# Mutating an antibody Fv against UPF0235 protein E6H02_09830

The target is UPF0235 protein E6H02_09830, from the Terrabacteria group.

Target sequence: MKLLTGRMRVSVHVTPRARRAGIDRVEHNRFRVAVTAPPREGLANKAVVELLAEYFHVPRSRVRIIRGQAGRRKIVEISE

Starting Fv: VH: QVQLQESGAELVRPGASVKLSCKASGYTFTFHYMNWVKQRPGQGLEWIGNIDPKKGETNYNQKFKDKATLTVDKSSNTAYIQLSSPTSEDSAVYYCTRPGPELSYWGQGTTLTVSA VL: DIQLTQSPALMSASPGEKVTMTCSASSSVYFMYWYQQKPRSSPKPWIYLTSNLVSGVPARFSGSGSGTSYSLTISSMEAEDAATYYCQQSKNGRWTFGGGTKLELK

The predicted pose of the binder on its target:
């Protein structure tokens, strides 16, 4: 995945309270993410950010949920 | 196409500081961590540390924090590892590697020999 | 830091045999990566994100596991599979490698 402007946005469908953490790329910019954290606001979101940072091998500070903080479908930005 | 080209083999005397390089091409240098890995002859792989090429921020394996200094030159897309006060324990192959989720790239390795 | 223990350190297999080697983590990780290394060669990425084969890796290889327990399996040993295999984790951007499993052709 190449950055044209030093930013990348991906859509994420989140399954909270999963038995195991996991991430699958279903299209170039679309992911399914499973986290063990409960669906309480903040806990699941923190886990999503951690997992995507691991997936892309970037610092957590570069991964930010920009839309859908309260829902299962989110837009996440990975920035330089 | 992504390439990591490491500097050539080095033979140094104990105590003579040495700096190895890794020139990157084919991707946005500042987006990804650059990692360094050490392998002594007949031994396993050891992570030395990494550097964020954008900000120059580093993370080190505790074992190497007083031995290795990681830097970058963004204008030449080059990462460096400097080894202070080399001893025979530092004789090894040094790899630079840029991980990716689906495709990771490794340099060819630089052999450093520290002779008494 | 998270320690990775590979087992066995050394094993042999005849052509056609099923091979399984393991990698245990001292605490839970998200993903496991595997590398194949032959003498006088750099490590080659082999399996990424626990179970995905790097392009060009033969389909007889597979990876599995979660939490602290991971494995690499070869469904049917071939001579070219003789190599040392390393596992690696990257949690919080800090890497560790297992000590390696050397697989020899019997």

All structures and binding outcomes here are computed predictions, with no measurements behind them.

## Step 1: VL N92D

VL Asn92, in CDR-L3, only grazes target Glu54. How does N92D affect the bound state?

Result: Its predicted stability is about the same, so the starting design remains the running best. VL Asp92 forms a salt bridge with target Arg60, but hydrogen bonds to target His57 and Glu54 disappear elsewhere, perhaps cancelling the gain.

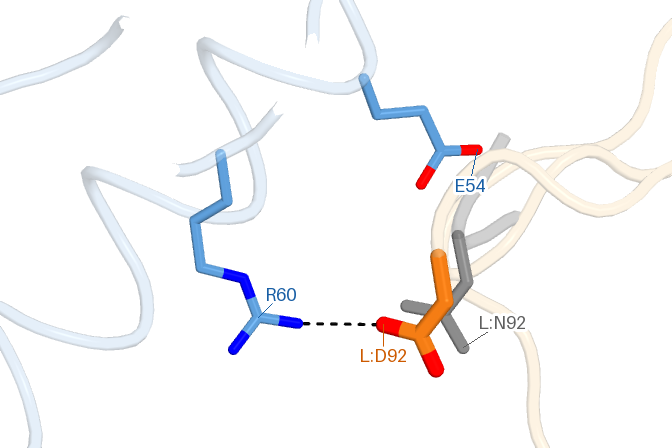
VL N92D, with the old side chain gray, the new one orange, and target Glu54 and Arg60 blue. In every panel, a dashed line is a polar contact in that particular model; the text follows the consensus of the predictions, so the two can differ.

## Step 2: VH D52E, VH P101L, VL Y30W

VH Asp52 (CDR-H2) pairs with target Arg62, and VH Pro101 (CDR-H3) rests on target Tyr55. VL Tyr30 (CDR-L1) contacts target Ala21, Glu50, Leu51 and Glu54. Does enlarging all three give a stronger binder, a weaker binder or no change?

Result: A far weaker predicted binder. The complex cannot be modelled reliably, so contacts offer no explanation.

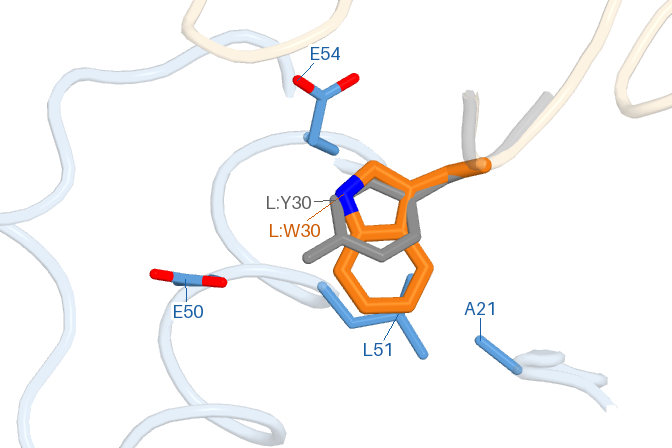
VL Y30W, laid onto the earlier design's pose, near target Ala21, Glu50, Leu51 and Glu54.

## Step 3: VH P101F

VH Pro101 lies against Tyr55 in a target helix. Does phenylalanine here damage the interface?

Result: Yes, predicted binding suffers greatly. VH Phe101 still meets target Tyr55, but CDR-H1 loses contacts with target Val58, Arg62 and Glu80 as other hydrogen bonds form. Proline's compact, rigid ring may help seat the VH loops.

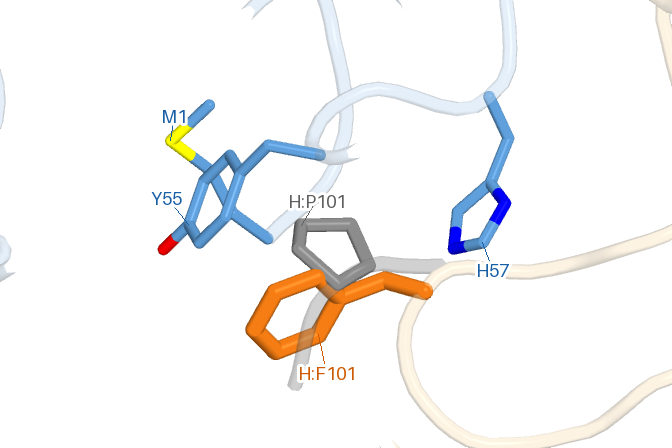
VH P101F beside target Met1, Tyr55 and His57.

## Step 4: VL Y30A

VL Tyr30 packs against target Ala21, Leu51 and Glu54 and hydrogen-bonds to Glu50. True or false: with Y30A, the Fv binds less well than the running best.

Result: False; it is predicted to bind better, and Y30A is carried forward. VL Ala30 hardly reaches the target, but VH Phe31 gains packing with target Arg62, and VH Glu102 bonds to the target Met1 backbone. Removing the bulky ring may let the Fv settle more favorably.

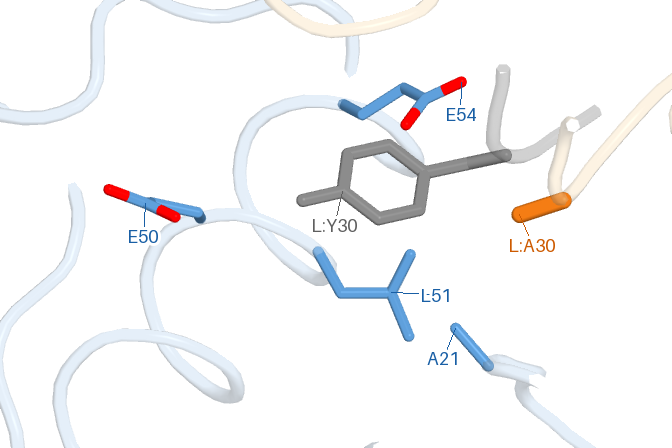
VL Y30A beside target Ala21, Glu50, Leu51 and Glu54.

## Step 5: VH T28D, K54E, P99N

VH Thr28 (CDR-H1) brushes target Glu80, VH Lys54 (CDR-H2) lies against target Arg62 and Glu80, and VH Pro99 (CDR-H3) meets target His57. What do these mutations do to the bound state?

Result: It is predicted to be strongly destabilised. VH Asp28 puts negative charge beside target Glu80, VH Glu54 scarcely reaches target Arg62, and VH Phe31 loses packing, though VH Asn99 keeps its contact. Charge repulsion plausibly contributes.

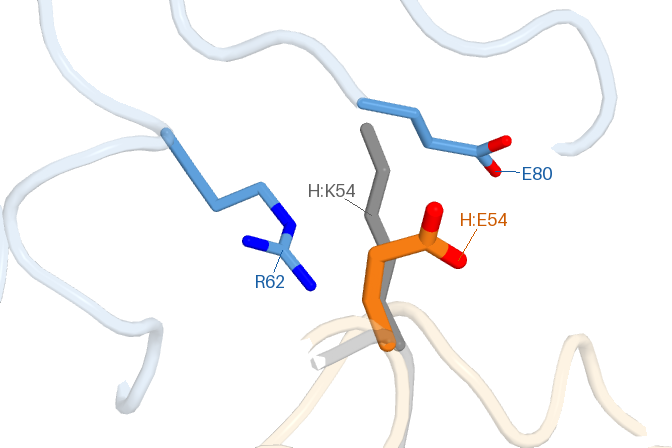
VH K54E beside target Arg62 and Glu80.

## Step 6: VH H32Y, VL A30Y, VL W95L

VH His32 (CDR-H1) rests on target Val58. VL Ala30 skims target Ala21 and Leu51, and VL Trp95 (CDR-L3) grazes target His57. Is the mutant stronger, weaker or unchanged?

Result: Weaker, by prediction. VH Tyr32 keeps its contact, VL Tyr30 packs again, and VL Leu95 has no stable partner. VH Phe31 leaves target Arg62, and VL Ser90 loses its bond to target Glu54. Reversing step 4 probably explains some of the cost.

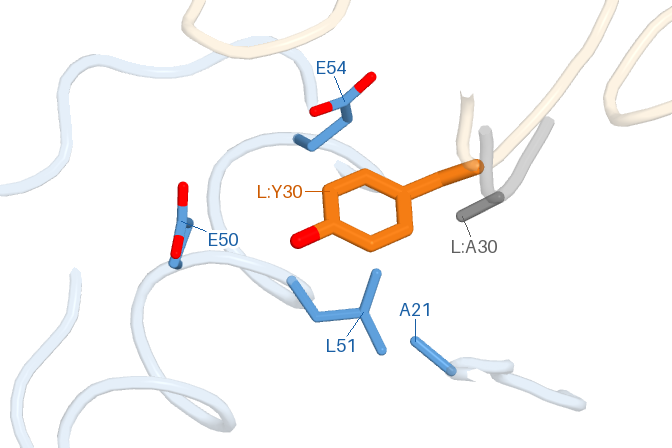
VL A30Y beside target Ala21, Glu50, Leu51 and Glu54.

## Step 7: VH P99A, VL G93N

VH Pro99 sits against target His57, while VL Gly93 (CDR-L3) makes no lasting contact. Do these mutations damage the interface?

Result: No, predicted binding benefits, and both join the running best. VH Ala99 retains the packing, and VL Asn93 hydrogen-bonds to the target backbone at Ala53 and Val58. An amide can both donate and accept hydrogen bonds, which may suit this site, but neither mutation is tested alone.

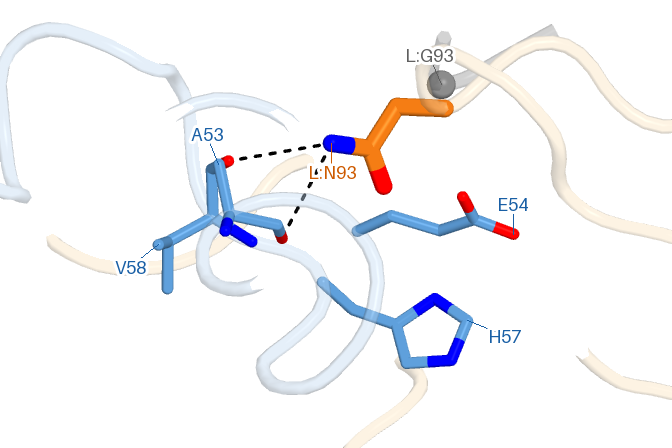
VL G93N beside target Ala53, Glu54, His57 and Val58.

## Step 8: VH Y33I, VL N93F

VH Tyr33 (CDR-H1) covers target Val58 and Pro59 and bonds backbone to backbone with target His57. VL Asn93 holds the target backbone. True or false: the mutant binds less well than the running best.

Result: True, predicted binding is much weaker. VH Ile33 still packs, and VL Phe93 meets target Ala53 and Glu54, but both positions lose their hydrogen bonds. Nonpolar contact seems a poor substitute.

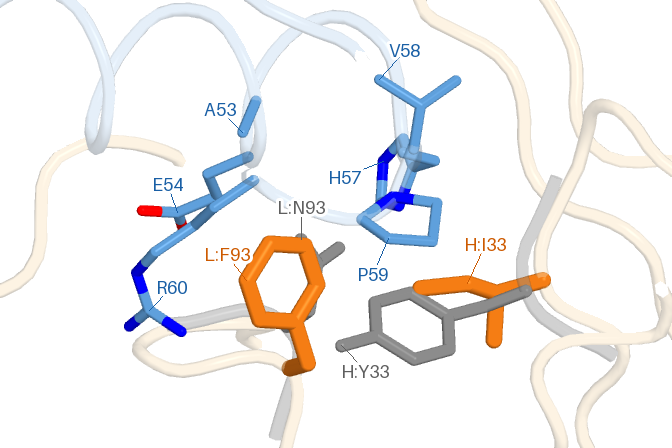
VL N93F and VH Y33I beside target Ala53, Glu54, His57, Val58 and Pro59.

## Step 9: VL L49H, S90G, N93E

VL Leu49 (CDR-L2) leans on target Tyr55, VL Ser90 (CDR-L3) hydrogen-bonds to target Glu54, and VL Asn93 bonds to target Ala53 and Val58. How does the bound state respond?

Result: The modelled bound state is greatly destabilised. VL His49 gains a bond to the target Tyr55 backbone, but VL Gly90 and Glu93 lose their predecessors' bonds, and VH contacts rearrange. The loosened CDR-L3 grip may outweigh the gains.

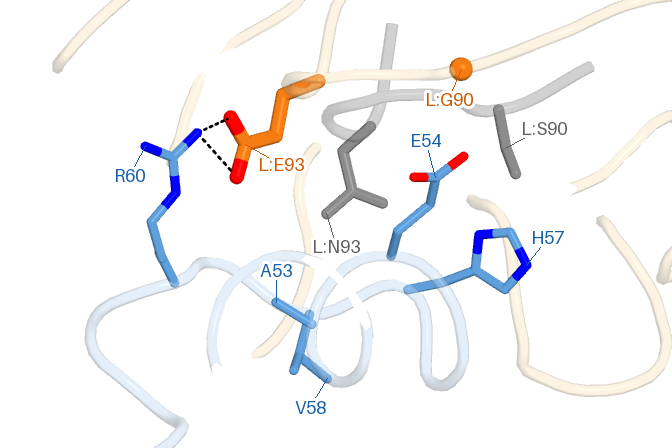
VL N93E and S90G beside target Ala53, Glu54, Val58 and Arg60.

## Step 10: VL A30V, Y33H

VL Ala30 lightly contacts target Ala21 and Leu51, while VL Tyr33 (CDR-L1) packs against and hydrogen-bonds to target His57. Stronger binder, weaker binder or no change?

Result: A weaker predicted binder. VL Val30 adds packing, but VL His33 hardly reaches target His57, which also loses its backbone bond to VH Tyr33. Histidine may be too short, though valine's bulk could also cost.

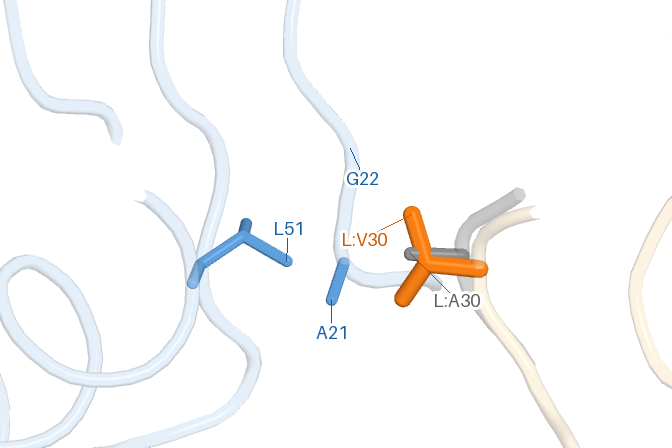
VL A30V beside target Ala21, Gly22 and Leu51.

## Step 11: VH T28S, T30I, H32F

In CDR-H1, VH Thr28 touches target Glu80, and the VH Thr30 backbone bonds to target Arg62. VH His32 meets target Val58 and bonds to the target Phe56 backbone. Do these mutations harm the interface?

Result: No, binding is expected to improve, and all three are carried forward. VH Ser28 hydrogen-bonds to target Glu80, while VH Ile30 packs against it and keeps the backbone bond. VH Phe32 retains only the packing. A better fit around target Glu80 may help, but the contributions cannot be separated.

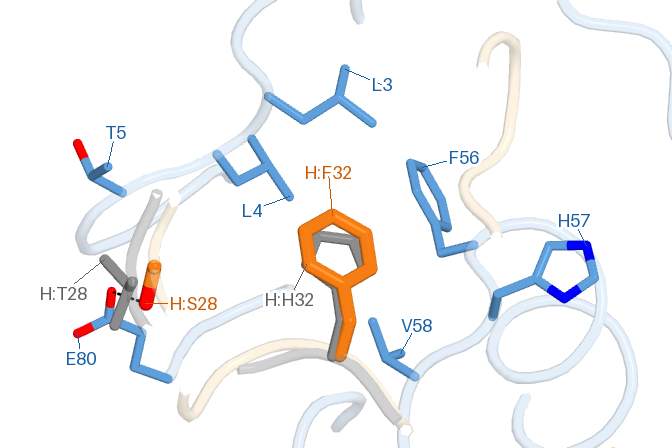
VH H32F and T28S beside target Phe56, Val58 and Glu80.

## Step 12: VH A99S, VH P101I, VL K91R

VH Ala99 touches target His57, and VH Pro101 touches target Tyr55 and Phe56. The VL Lys91 backbone (CDR-L3) bonds to target Glu54. What happens to the bound state?

Result: It is sharply destabilised in the prediction. VH Ser99 and VL Arg91 preserve their contacts, but VH Ile101 leaves target Tyr55, and bonds to the target backbone at Ala53 and His57 vanish. Step 3 makes the lost proline a likely contributor.

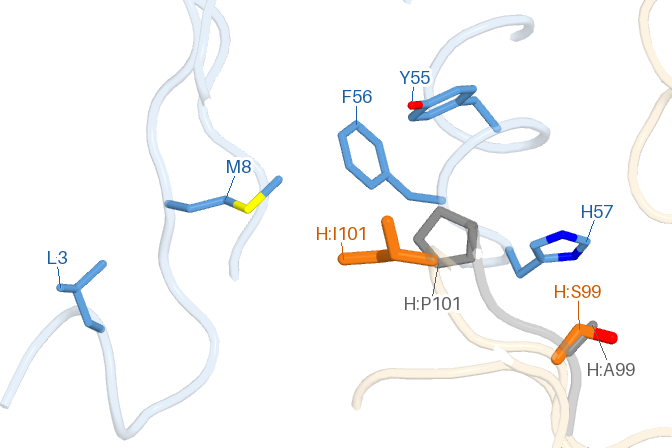
VH P101I and A99S beside target Tyr55, Phe56 and His57.

## Step 13: VH K55Q

VH Lys55 (CDR-H2) just brushes target Ser61. True or false: K55Q binds less well than the running best.

Result: False; predicted binding is about equal, and the running best stands. VH Gln55 is similarly peripheral, suggesting that this charge matters little.

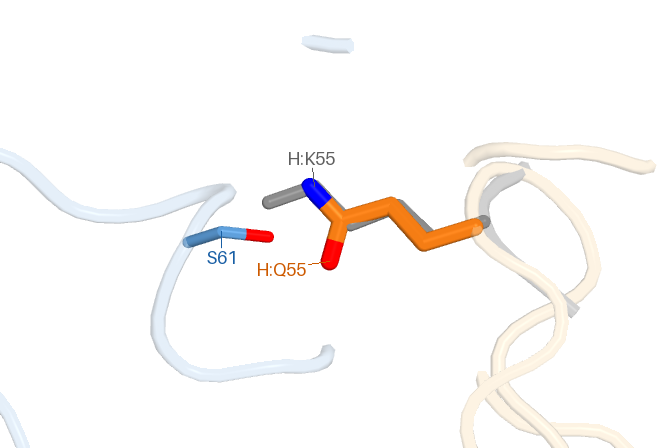
VH K55Q beside target Ser61.

## Step 14: VH S28R, VH P101L, VL F31Y

VH Ser28 bonds to target Glu80, and VH Pro101 meets target Tyr55 and Phe56. VL Phe31 (CDR-L1) nestles among target Ile23, Leu51, Glu54 and Tyr55. Is the mutant stronger, weaker or unchanged?

Result: Far weaker, by prediction. VH Arg28 gains a salt bridge with target Glu80, but VH Leu101 and VL Tyr31 each retain only target Tyr55, and CDR-L3 loses its bonds to target Glu54. The salt bridge apparently cannot compensate.

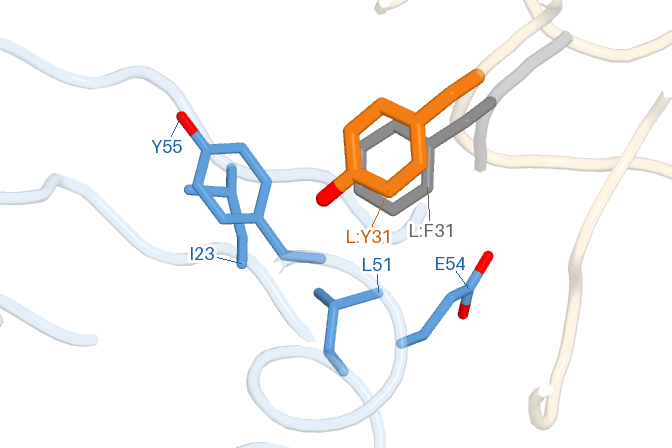
VL F31Y beside target Ile23, Leu51, Glu54 and Tyr55.

## Step 15: VH I30K, VH G100Q, VL N93V

VH Ile30 contacts target Arg62 and Glu80, VH Gly100 (CDR-H3) skims target Tyr55 through His57, and VL Asn93 bonds to the target backbone. Do these mutations damage the interface?

Result: Yes, predicted binding suffers badly. VH Lys30 loses packing with target Glu80, VH Gln100 adds no firm contact, and valine's side chain cannot replace the VL Asn93 hydrogen bonds. Each may contribute.

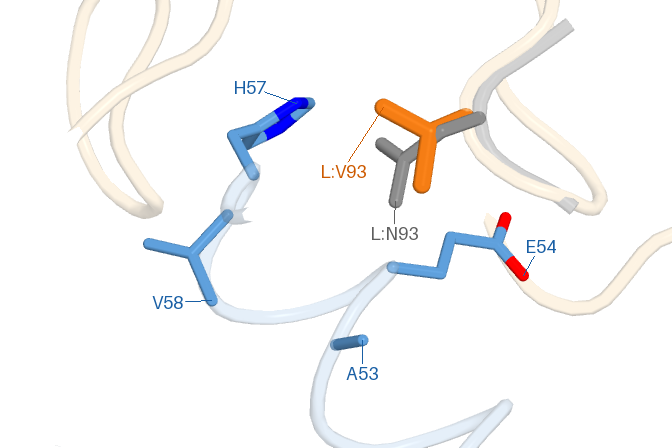
VL N93V beside target Ala53, Glu54, His57 and Val58.

## Step 16: VH I30E, VL K91P

VH Ile30 lies against target Glu80, and the VL Lys91 backbone bonds to target Glu54. True or false: the mutant binds less well than the running best.

Result: True, and by a large predicted margin. VH Glu30 loses that packing, and neither VL Pro91 nor VL Ser90 bonds to target Glu54. Proline lacks a backbone NH to donate, and glutamate probably suits the acidic neighbor poorly, so either mutation could be responsible.

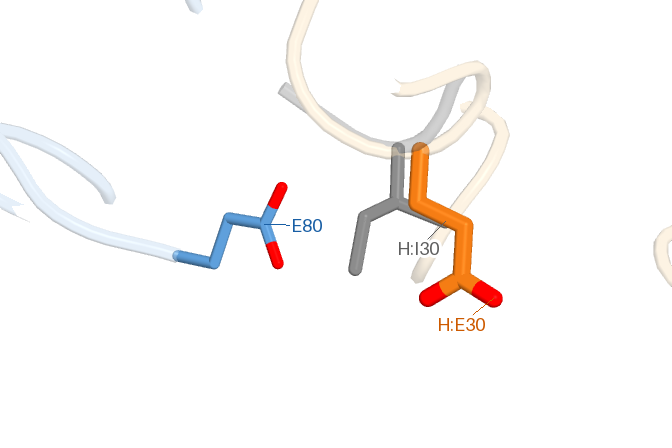
VH I30E beside target Glu80.

## Step 17: VL F31Y

VL Phe31 contacts target Ile23, Leu51, Glu54 and Tyr55. How does adding only a hydroxyl affect the bound state?

Result: It is predicted to be destabilised. VL Tyr31 bonds to the target Ile23 backbone but packs only against target Tyr55, and VL Ser90 loses its bond to target Glu54. The hydroxyl probably displaces the ring. The larger loss in step 14 suggests that the VH mutations there add a further cost.

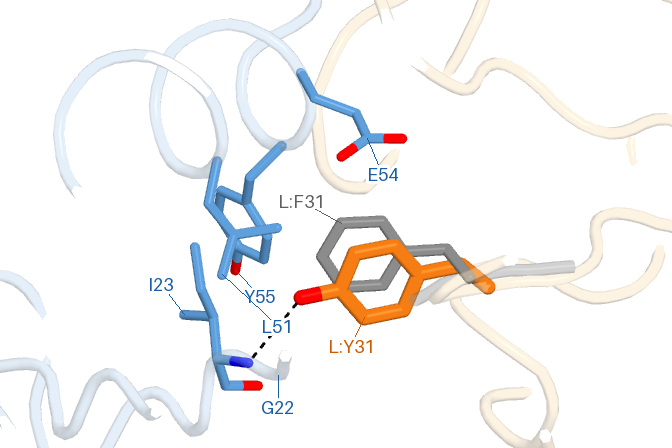
VL F31Y beside target Gly22, Ile23, Leu51, Glu54 and Tyr55.

## The final design

The overall best comes from step 11 and is predicted to bind far better than the start. It carries VH T28S, T30I, H32F and P99A with VL Y30A and G93N.

Final Fv: VH: QVQLQESGAELVRPGASVKLSCKASGYSFIFFYMNWVKQRPGQGLEWIGNIDPKKGETNYNQKFKDKATLTVDKSSNTAYIQLSSPTSEDSAVYYCTRAGPELSYWGQGTTLTVSA VL: DIQLTQSPALMSASPGEKVTMTCSASSSVAFMYWYQQKPRSSPKPWIYLTSNLVSGVPARFSGSGSGTSYSLTISSMEAEDAATYYCQQSKNNRWTFGGGTKLELK

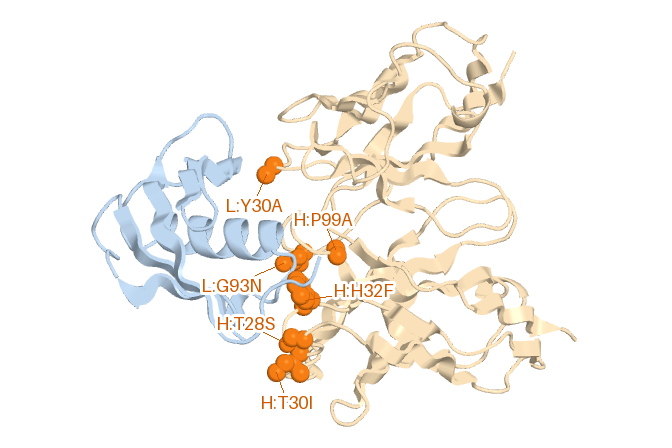
The final complex, with the target pale blue, the binder pale orange and side chains that differ from the start as orange spheres.

## What this target wants

Along the target stretch from Leu51 to Pro59, the predictions favor nonpolar packing from VL Phe31 and VH Phe32, Tyr33 and Pro101. They pair this with hydrogen bonds from VL Ser90 and the VL Lys91 backbone to target Glu54, from both chains' Tyr33 to target His57, and from VL Asn93 to the target backbone. Around target Arg62 and Glu80, the favored design uses a small hydroxyl at VH 28, hydrophobic side chains at VH 30 and 31, and the charged VH Asp52 and Lys54.

The predictions also favor keeping VL 30 small and avoiding bulk at VH 101 or a hydroxyl at VL 31. Combined mutations argue, less directly, against acids near target Glu80 and against removing the CDR-L3 hydrogen bonds. A new contact is worth weighing against those it displaces.